Reading a nanobody interface on the KH domain of ribosomal protein uS3

The surface this nanobody covers has two parts: an exposed strand edge that offers backbone hydrogen bonds, and a neighbouring helical face with both hydrophobic and basic side chains. It belongs to the KH type-2 domain of small ribosomal subunit protein uS3 from Methanospirillum hungatei JF-1. Every structure and every verdict on binding here comes from computation, with no experiment behind it.

Target sequence: VERHLGHELKRAGYGGMDLIRTPLGTQVTIFAEKPGIVIGKGGKVVRTLTQDLATTYGVESPQIEVQQVD

Starting nanobody: QVQLVESGGGLVQAGGSLRLSCAASGFAYPLDVMGWYRQAPGKQRELVAAISSGGDIDYGDSVKGRFTISRGNAKNTVYLQMNSLSVEDTAVYYCARLIELSGDPRRLRLLQYWGQGTQVTVSS

Computed backbone of the complex, before any changes:
Amino acid sequence: VERHLGHELKRAGYGGMDLIRTPLGTQVTIFAEKPGIVIGKGGKVVRTLTQDLATTYGVESPQIEVQQVD
Amino acid sequence: QVQLVESGGGLVQAGGSLRLSCAASGFAYPLDVMGWYRQAPGKQRELVAAISSGGDIDYGDSVKGRFTISRGNAKNTVYLQMNSLSVEDTAVYYCARLIELSGDPRRLRLLQYWGQGTQVTVSS
């Protein structure tokens, strides 16, 4: 999962990912220098990421948060 | 609070058309993407169409040219016009909404909501 995302998010300054199981699902925090690139035009990047996490990687009810890093 | 209300599913003969609609609550969000995904028995859920509040549209490869997504300007309602339907389009169609909660620009929080799903069955 993280290796794949590293390639997709390289332009965003990808700095890692944390997954935390919660009662409501899985909180997925993406660290990046440029959060807007993680979102993508019209939200396409983050929407695709959310789907990939759920379907390809089996993450239960993923909820994305993007944290800016310096 | 976000609610998604789907309508328009049903049974249709191959070659026919259906129009799905999905209405969401009317709050304005910085990012607001609505659309449909579908899941057929034994398959993974796949993108059918998505449209952002800014008008950016994305279609799944298998529906390009046959399906059209549009957004009603006065409401958070999206429509999916499905033409030239074939048996391969039979699936449960889910309305979906992805929003960004306004707040700290250094910490963007995204919420994904799903409708209950509506069955579309295409008979040969």
């Amino acid at each position: 999962v993280e290796r794949h995302l590293g390639h997709e998010l390289k332009r965003a300054g990808y700095g890692g990912m944390d997954l935390i199981r919660t009662p409501l699902g899985t909180q997925v925090t993406i660290f990046a220098e440029k959060p807007g690139i993680v979102i993508g035009k019209g939200g396409k990047v983050v929407r695709t990421l959310t789907q990939d996490l759920a379907t390809t990687y089996g993450v239960e009810s993923p909820q994305i948060e993007v944290q800016q890093v310096d | 609070q976000v609610q998604l209300v789907e309508s328009g599913g049903g049974l249709v003969q191959a070659g026919g058309s259906l129009r799905l609609s999905c209405a969401a609550s009317g709050f304005a969000y910085p990012l607001d993407v609505m659309g449909w995904y579908r899941q057929a028995p034994g398959k993974q859920r796949e993108l059918v169409a998505a449209i952002s509040s800014g008008g950016d549209i994305d279609y799944g490869d298998s529906v390009k040219g046959r399906f059209t997504i549009s957004r009603g300007n006065a409401k958070n309602t999206v429509y999916l016009q499905m033409n030239s339907l074939s048996v391969e389009d039979t699936a449960v169609y889910y309305c979906a909404r992805l929003i960004e909660l306004s707040g700290d620009p250094r910490r963007l929080r995204l919420l994904q909501y799903w409708g209950q799903g509506t069955q579309v069955t295409v008979s040969s």

Numbering runs sequentially along each chain and follows no antibody scheme. At the start, the binder's CDR3 lies along target residues Q63 to Q68, CDR2 meets target K41, K44 and R47, and the framework reaches target Q51 and T55. In each round, a script makes a swap in the running best.

Round 1 tries L108→I in CDR3. The leucine rests against target P35 and I39, and its backbone hydrogen-bonds to that of V66. In the prediction, the swap seems to help binding, and it is carried forward. Isoleucine has the same partners, so the contacts do not explain the gain.

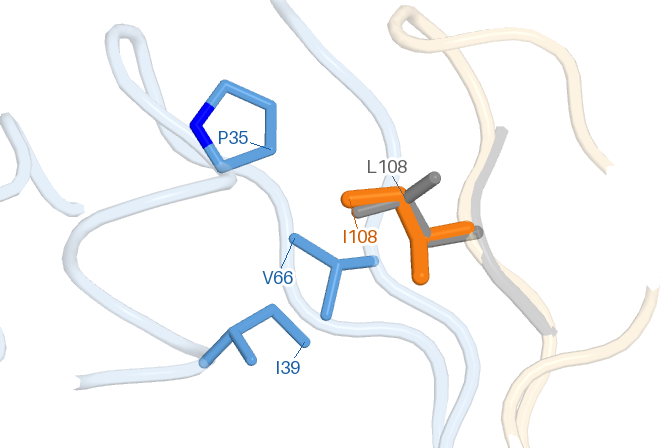
L108→I beside target P35, I39 and V66, with the old side chain in gray, the new one in orange and target residues in blue. In every panel, a dashed line is a polar contact in that particular model; a bond that most other predictions lack is treated as absent in the text.

Round 2 tries A50→E in CDR2, where alanine lies against target R47. In silico, affinity declines relative to the running best, so alanine stays. The glutamate forms a salt bridge with R47, which binder V33 now also touches. However, binder S52 and D56 lose their packing against target G42 and K41, and binder R45 loses its backbone hydrogen bond to target Q51. Fitting in the larger side chain probably costs more than the new ion pair returns.

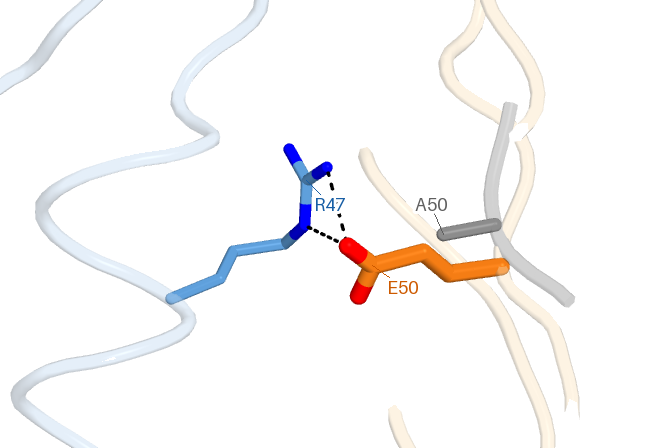
A50→E beside target R47.

Round 3 tries L111→R in CDR3, where leucine only grazes target Q63. One would expect this variant to bind more tightly, and it becomes the running best. Arginine makes only glancing contact with target L24 and Q63. A long polar side chain may suit the rim of the interface better than a greasy one, though such light contacts are thin evidence.

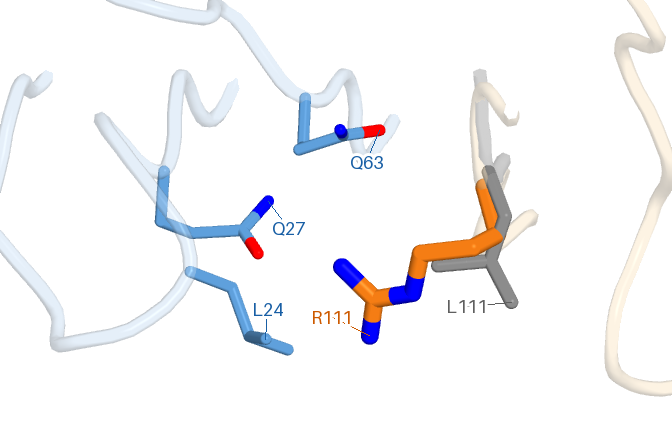
L111→R near target L24, Q27 and Q63.

Round 4 tries I108→V, at the isoleucine that touches target P35 and I39. The swap seems not to matter for predicted binding, and isoleucine is retained. Valine keeps I39 and the backbone bond to V66 but falls short of P35, while binder R107 loses contact with target Q67. Both lost contacts appear dispensable.

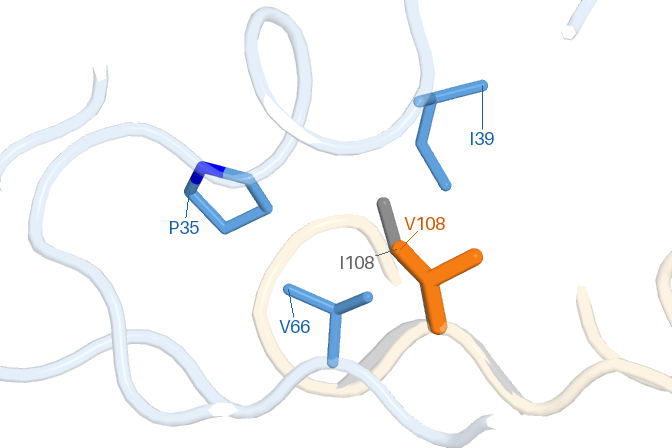
I108→V beside target P35, I39 and V66.

Round 5 tries I108→K, again replacing the isoleucine next to target P35 and I39. Computed affinity is on par with the running best, which stands. Lysine preserves those contacts and the backbone bond, and binder L110 picks up target I39. The hydrocarbon stem of lysine can plausibly stand in for a hydrophobic side chain in this setting.

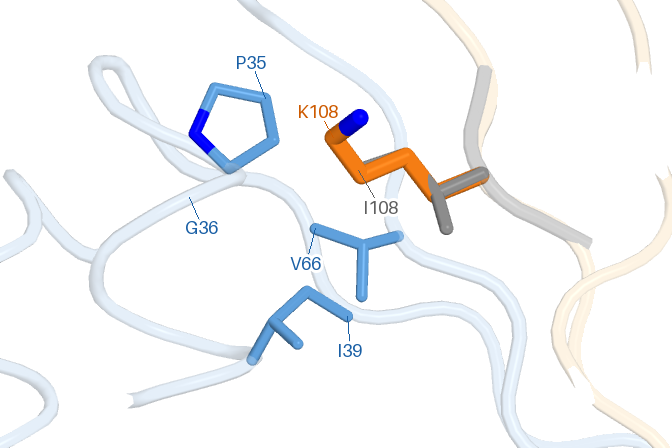
I108→K beside target P35, G36, I39 and V66.

Round 6 tries P105→L in CDR3, where proline just brushes target P35 and Q68. One would expect the variant to bind about as tightly as the running best, and proline stays. Leucine is equally peripheral, so its extra hydrophobic surface probably finds nothing to bury against.

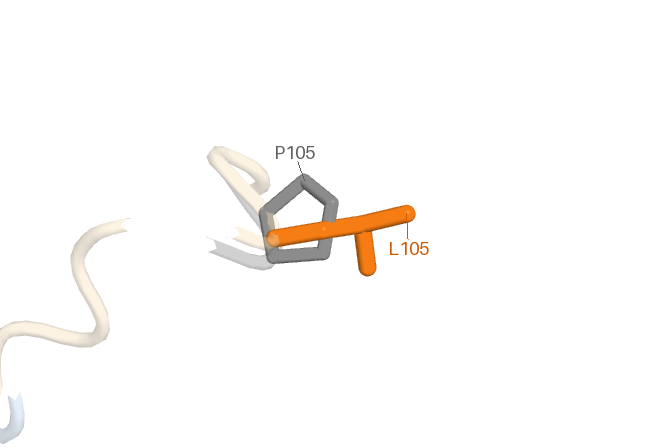
P105→L, with no target residue close enough to be drawn.

Round 7 tries L31→T in CDR1, where leucine skims target I39, G42 and G43. Modelled binding seems indifferent to the swap, which is not kept. Threonine retains only a faint contact with I39, suggesting that the leucine contributes little.

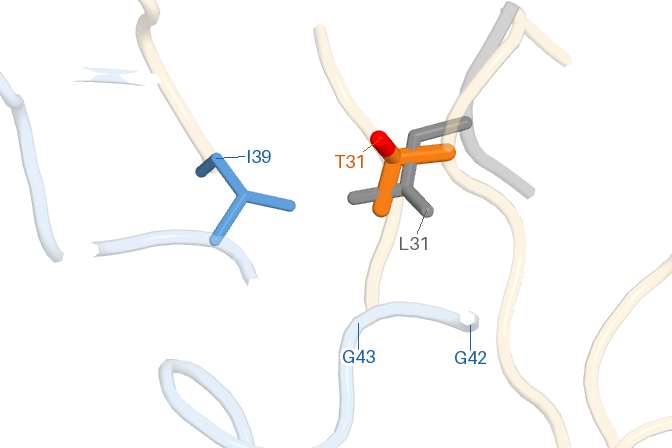
L31→T near target I39, G42 and G43.

Round 8 tries R111→Q, at the arginine lightly touching target L24 and Q63. In silico, affinity is level with the running best, and arginine remains. Glutamine grazes Q63 alone, and binder L31 settles against target G42. Since a neutral polar residue does as well, positive charge is unlikely to explain the gain in round 3.

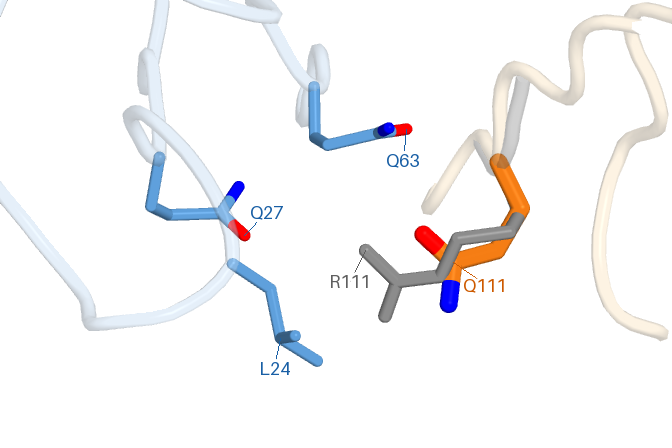
R111→Q near target L24, Q27 and Q63.

Round 9 tries Q112→W in CDR3, where the glutamine's backbone hydrogen-bonds to target Q63. The variant is expected to bind just as tightly as the running best, so glutamine stays. Tryptophan keeps that bond, lies against target R47 and T50, and hydrogen-bonds to T50. Meanwhile, binder A50 parts from target R47, and binder R107 from target Q67. The gains and losses may simply cancel.

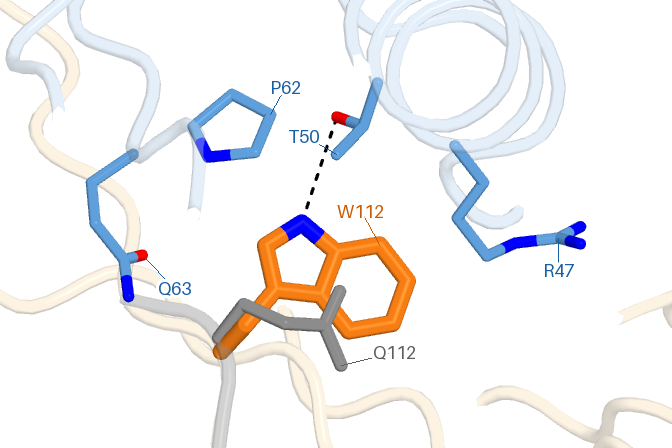
Q112→W beside target R47, T50, P62 and Q63.

Round 10 tries P105→T, returning to the proline at the fringe of target P35 and Q68. The swap appears to make no difference to predicted binding and is set aside. Threonine hardly reaches either residue, although the backbone of binder R106 gains a hydrogen bond to target Q67. With proline, leucine and threonine faring alike, this position looks permissive.

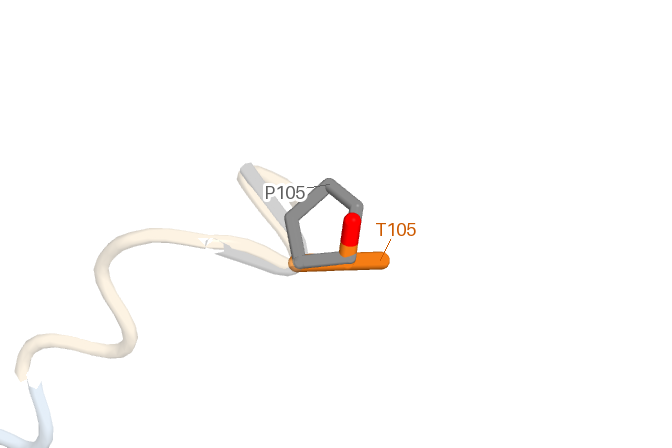
P105→T, with no target residue near enough to appear.

Round 11 tries L110→F in CDR3. In the running best, this leucine sits against target V46 and I64 and pairs with the backbone of I64. In silico, affinity improves, and F110 is carried forward with I108 and R111. Phenylalanine holds the same contacts and also reaches target I39. Binder L31, L98 and Q112 gain packing against target G42, V46 and T50 respectively, while binder I108 lets go of target P35. The larger ring probably fills the hydrophobic patch between helix and strand more completely.

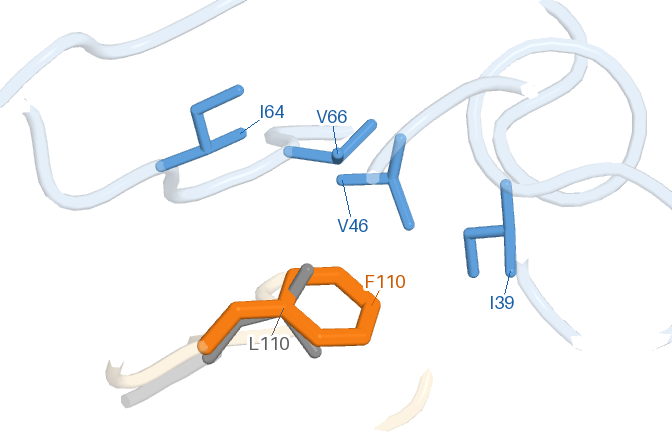
L110→F among target I39, V46, I64 and V66.

Round 12 tries I108→N, where isoleucine now touches target I39 and bonds to the backbone of V66. One would expect binding as tight as that of the running best, which is unchanged. Asparagine keeps both interactions despite being polar, so the backbone pairing may matter more here than a hydrophobic side chain.

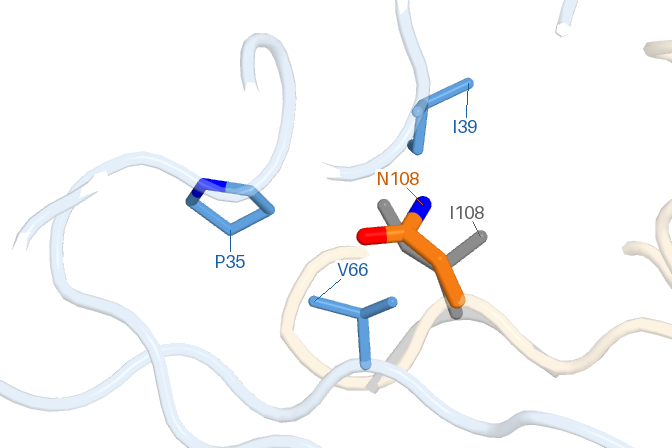
I108→N beside target P35, I39 and V66.

Round 13 tries R109→I in CDR3, where arginine lies against target E65. The swap seems to hurt predicted binding and is dropped. Isoleucine touches target Q63 and E65, and contacts shift widely. Binder R45 forms a salt bridge with target E60, and binder Q112 and W114 hydrogen-bond to the target backbone at P62 and E60. In exchange, binder F110 loses its packing against target I64, and binder Q44 and Q112 lose their hydrogen bonds to target T55 and Q63. Removing a flexible, positive side chain beside an acid may unsettle the seating of the loop.

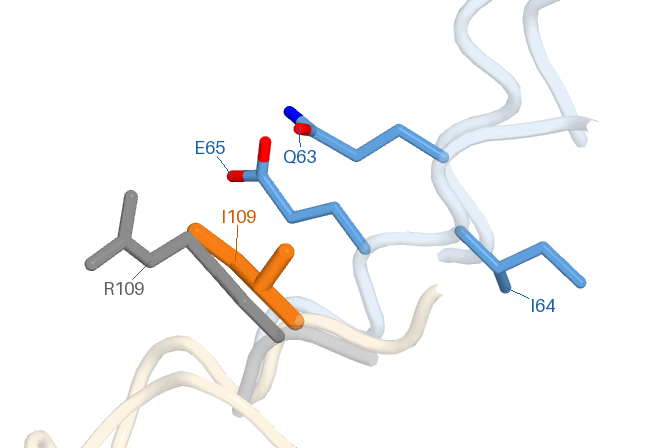
R109→I beside target Q63, I64 and E65.

Round 14 tries R111→T, at the arginine that skirts target L24 and Q63. Computed affinity falls far below that of the running best, so arginine stays. The variant cannot be placed reliably on the target, leaving no contacts to interpret. One tentative reading is that this site prefers long, polar side chains such as arginine and glutamine, although glutamine was tested before F110 was present.

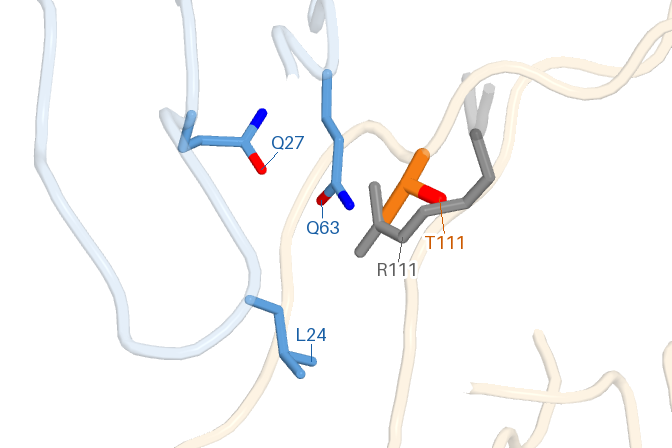
R111→T near target L24, Q27 and Q63.

Round 15 tries I108→K with F110 in place, replacing the isoleucine that contacts target I39 and V66. One would expect this variant to bind far more weakly than the running best, and it is discarded. Lysine keeps both contacts, binder F110 gains packing against target V66, and binder Q112 loses its backbone hydrogen bond to target Q63. These modest changes hardly explain so large a drop. The same swap is neutral in round 5, so perhaps the bulkier F110 leaves lysine less freedom to accommodate its charge.

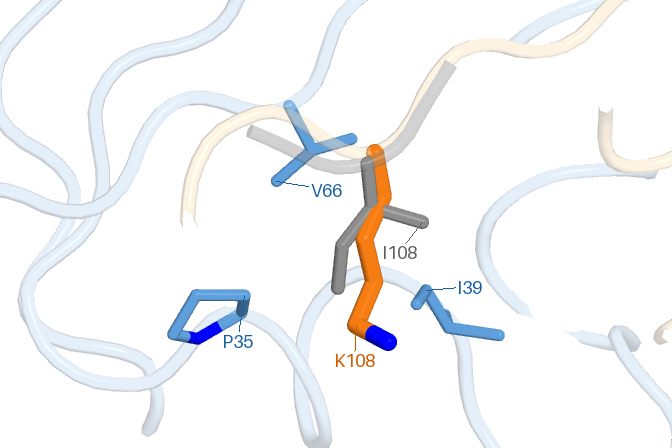
I108→K beside target P35, I39 and V66.

Round 16 tries R109→K, at the arginine resting against target E65. The swap seems not to matter for modelled binding, and arginine is retained. Lysine makes the same contact. Set beside the isoleucine result, this suggests that a long, positive side chain is what counts.

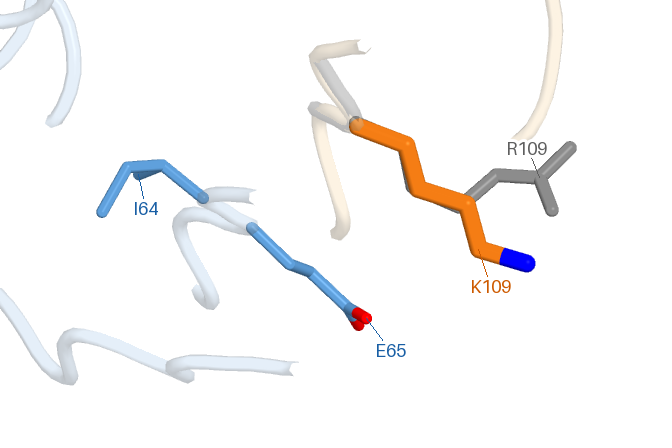
R109→K beside target I64 and E65.

The best design overall carries L108→I, L111→R and L110→F. It is predicted to bind far better than the starting nanobody, and its interface is modelled with confidence.

Final sequence: QVQLVESGGGLVQAGGSLRLSCAASGFAYPLDVMGWYRQAPGKQRELVAAISSGGDIDYGDSVKGRFTISRGNAKNTVYLQMNSLSVEDTAVYYCARLIELSGDPRRIRFRQYWGQGTQVTVSS

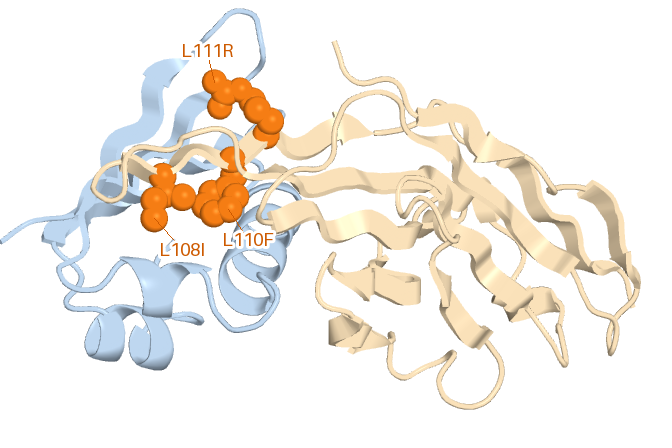
The whole final complex, with the target in pale blue, the binder in pale orange and the side chains that differ from the start as orange spheres.

The predictions favor a binder whose CDR3 pairs with the target's strand edge, joining the backbones of binder 106, 108 and 110 to those of target Q68, V66 and I64. On that frame, they favor phenylalanine at 110 against target I39, V46 and I64, arginine or lysine at 109 beside target E65, and a long polar residue at 111. Isoleucine suits 108, with asparagine comparable, while 31 and 105 tolerate the swaps tried. Salt bridges surround this core, linking binder D56 to target K41, D58 to K44 and R47, R106 to D70, and R107 to E65, although no swap tests them directly.

The predictions disfavor glutamate in place of the small alanine at binder position 50, isoleucine at 109, and especially threonine at 111 or lysine at 108 alongside F110. A swap tolerated in one design needs checking again once a neighbour changes.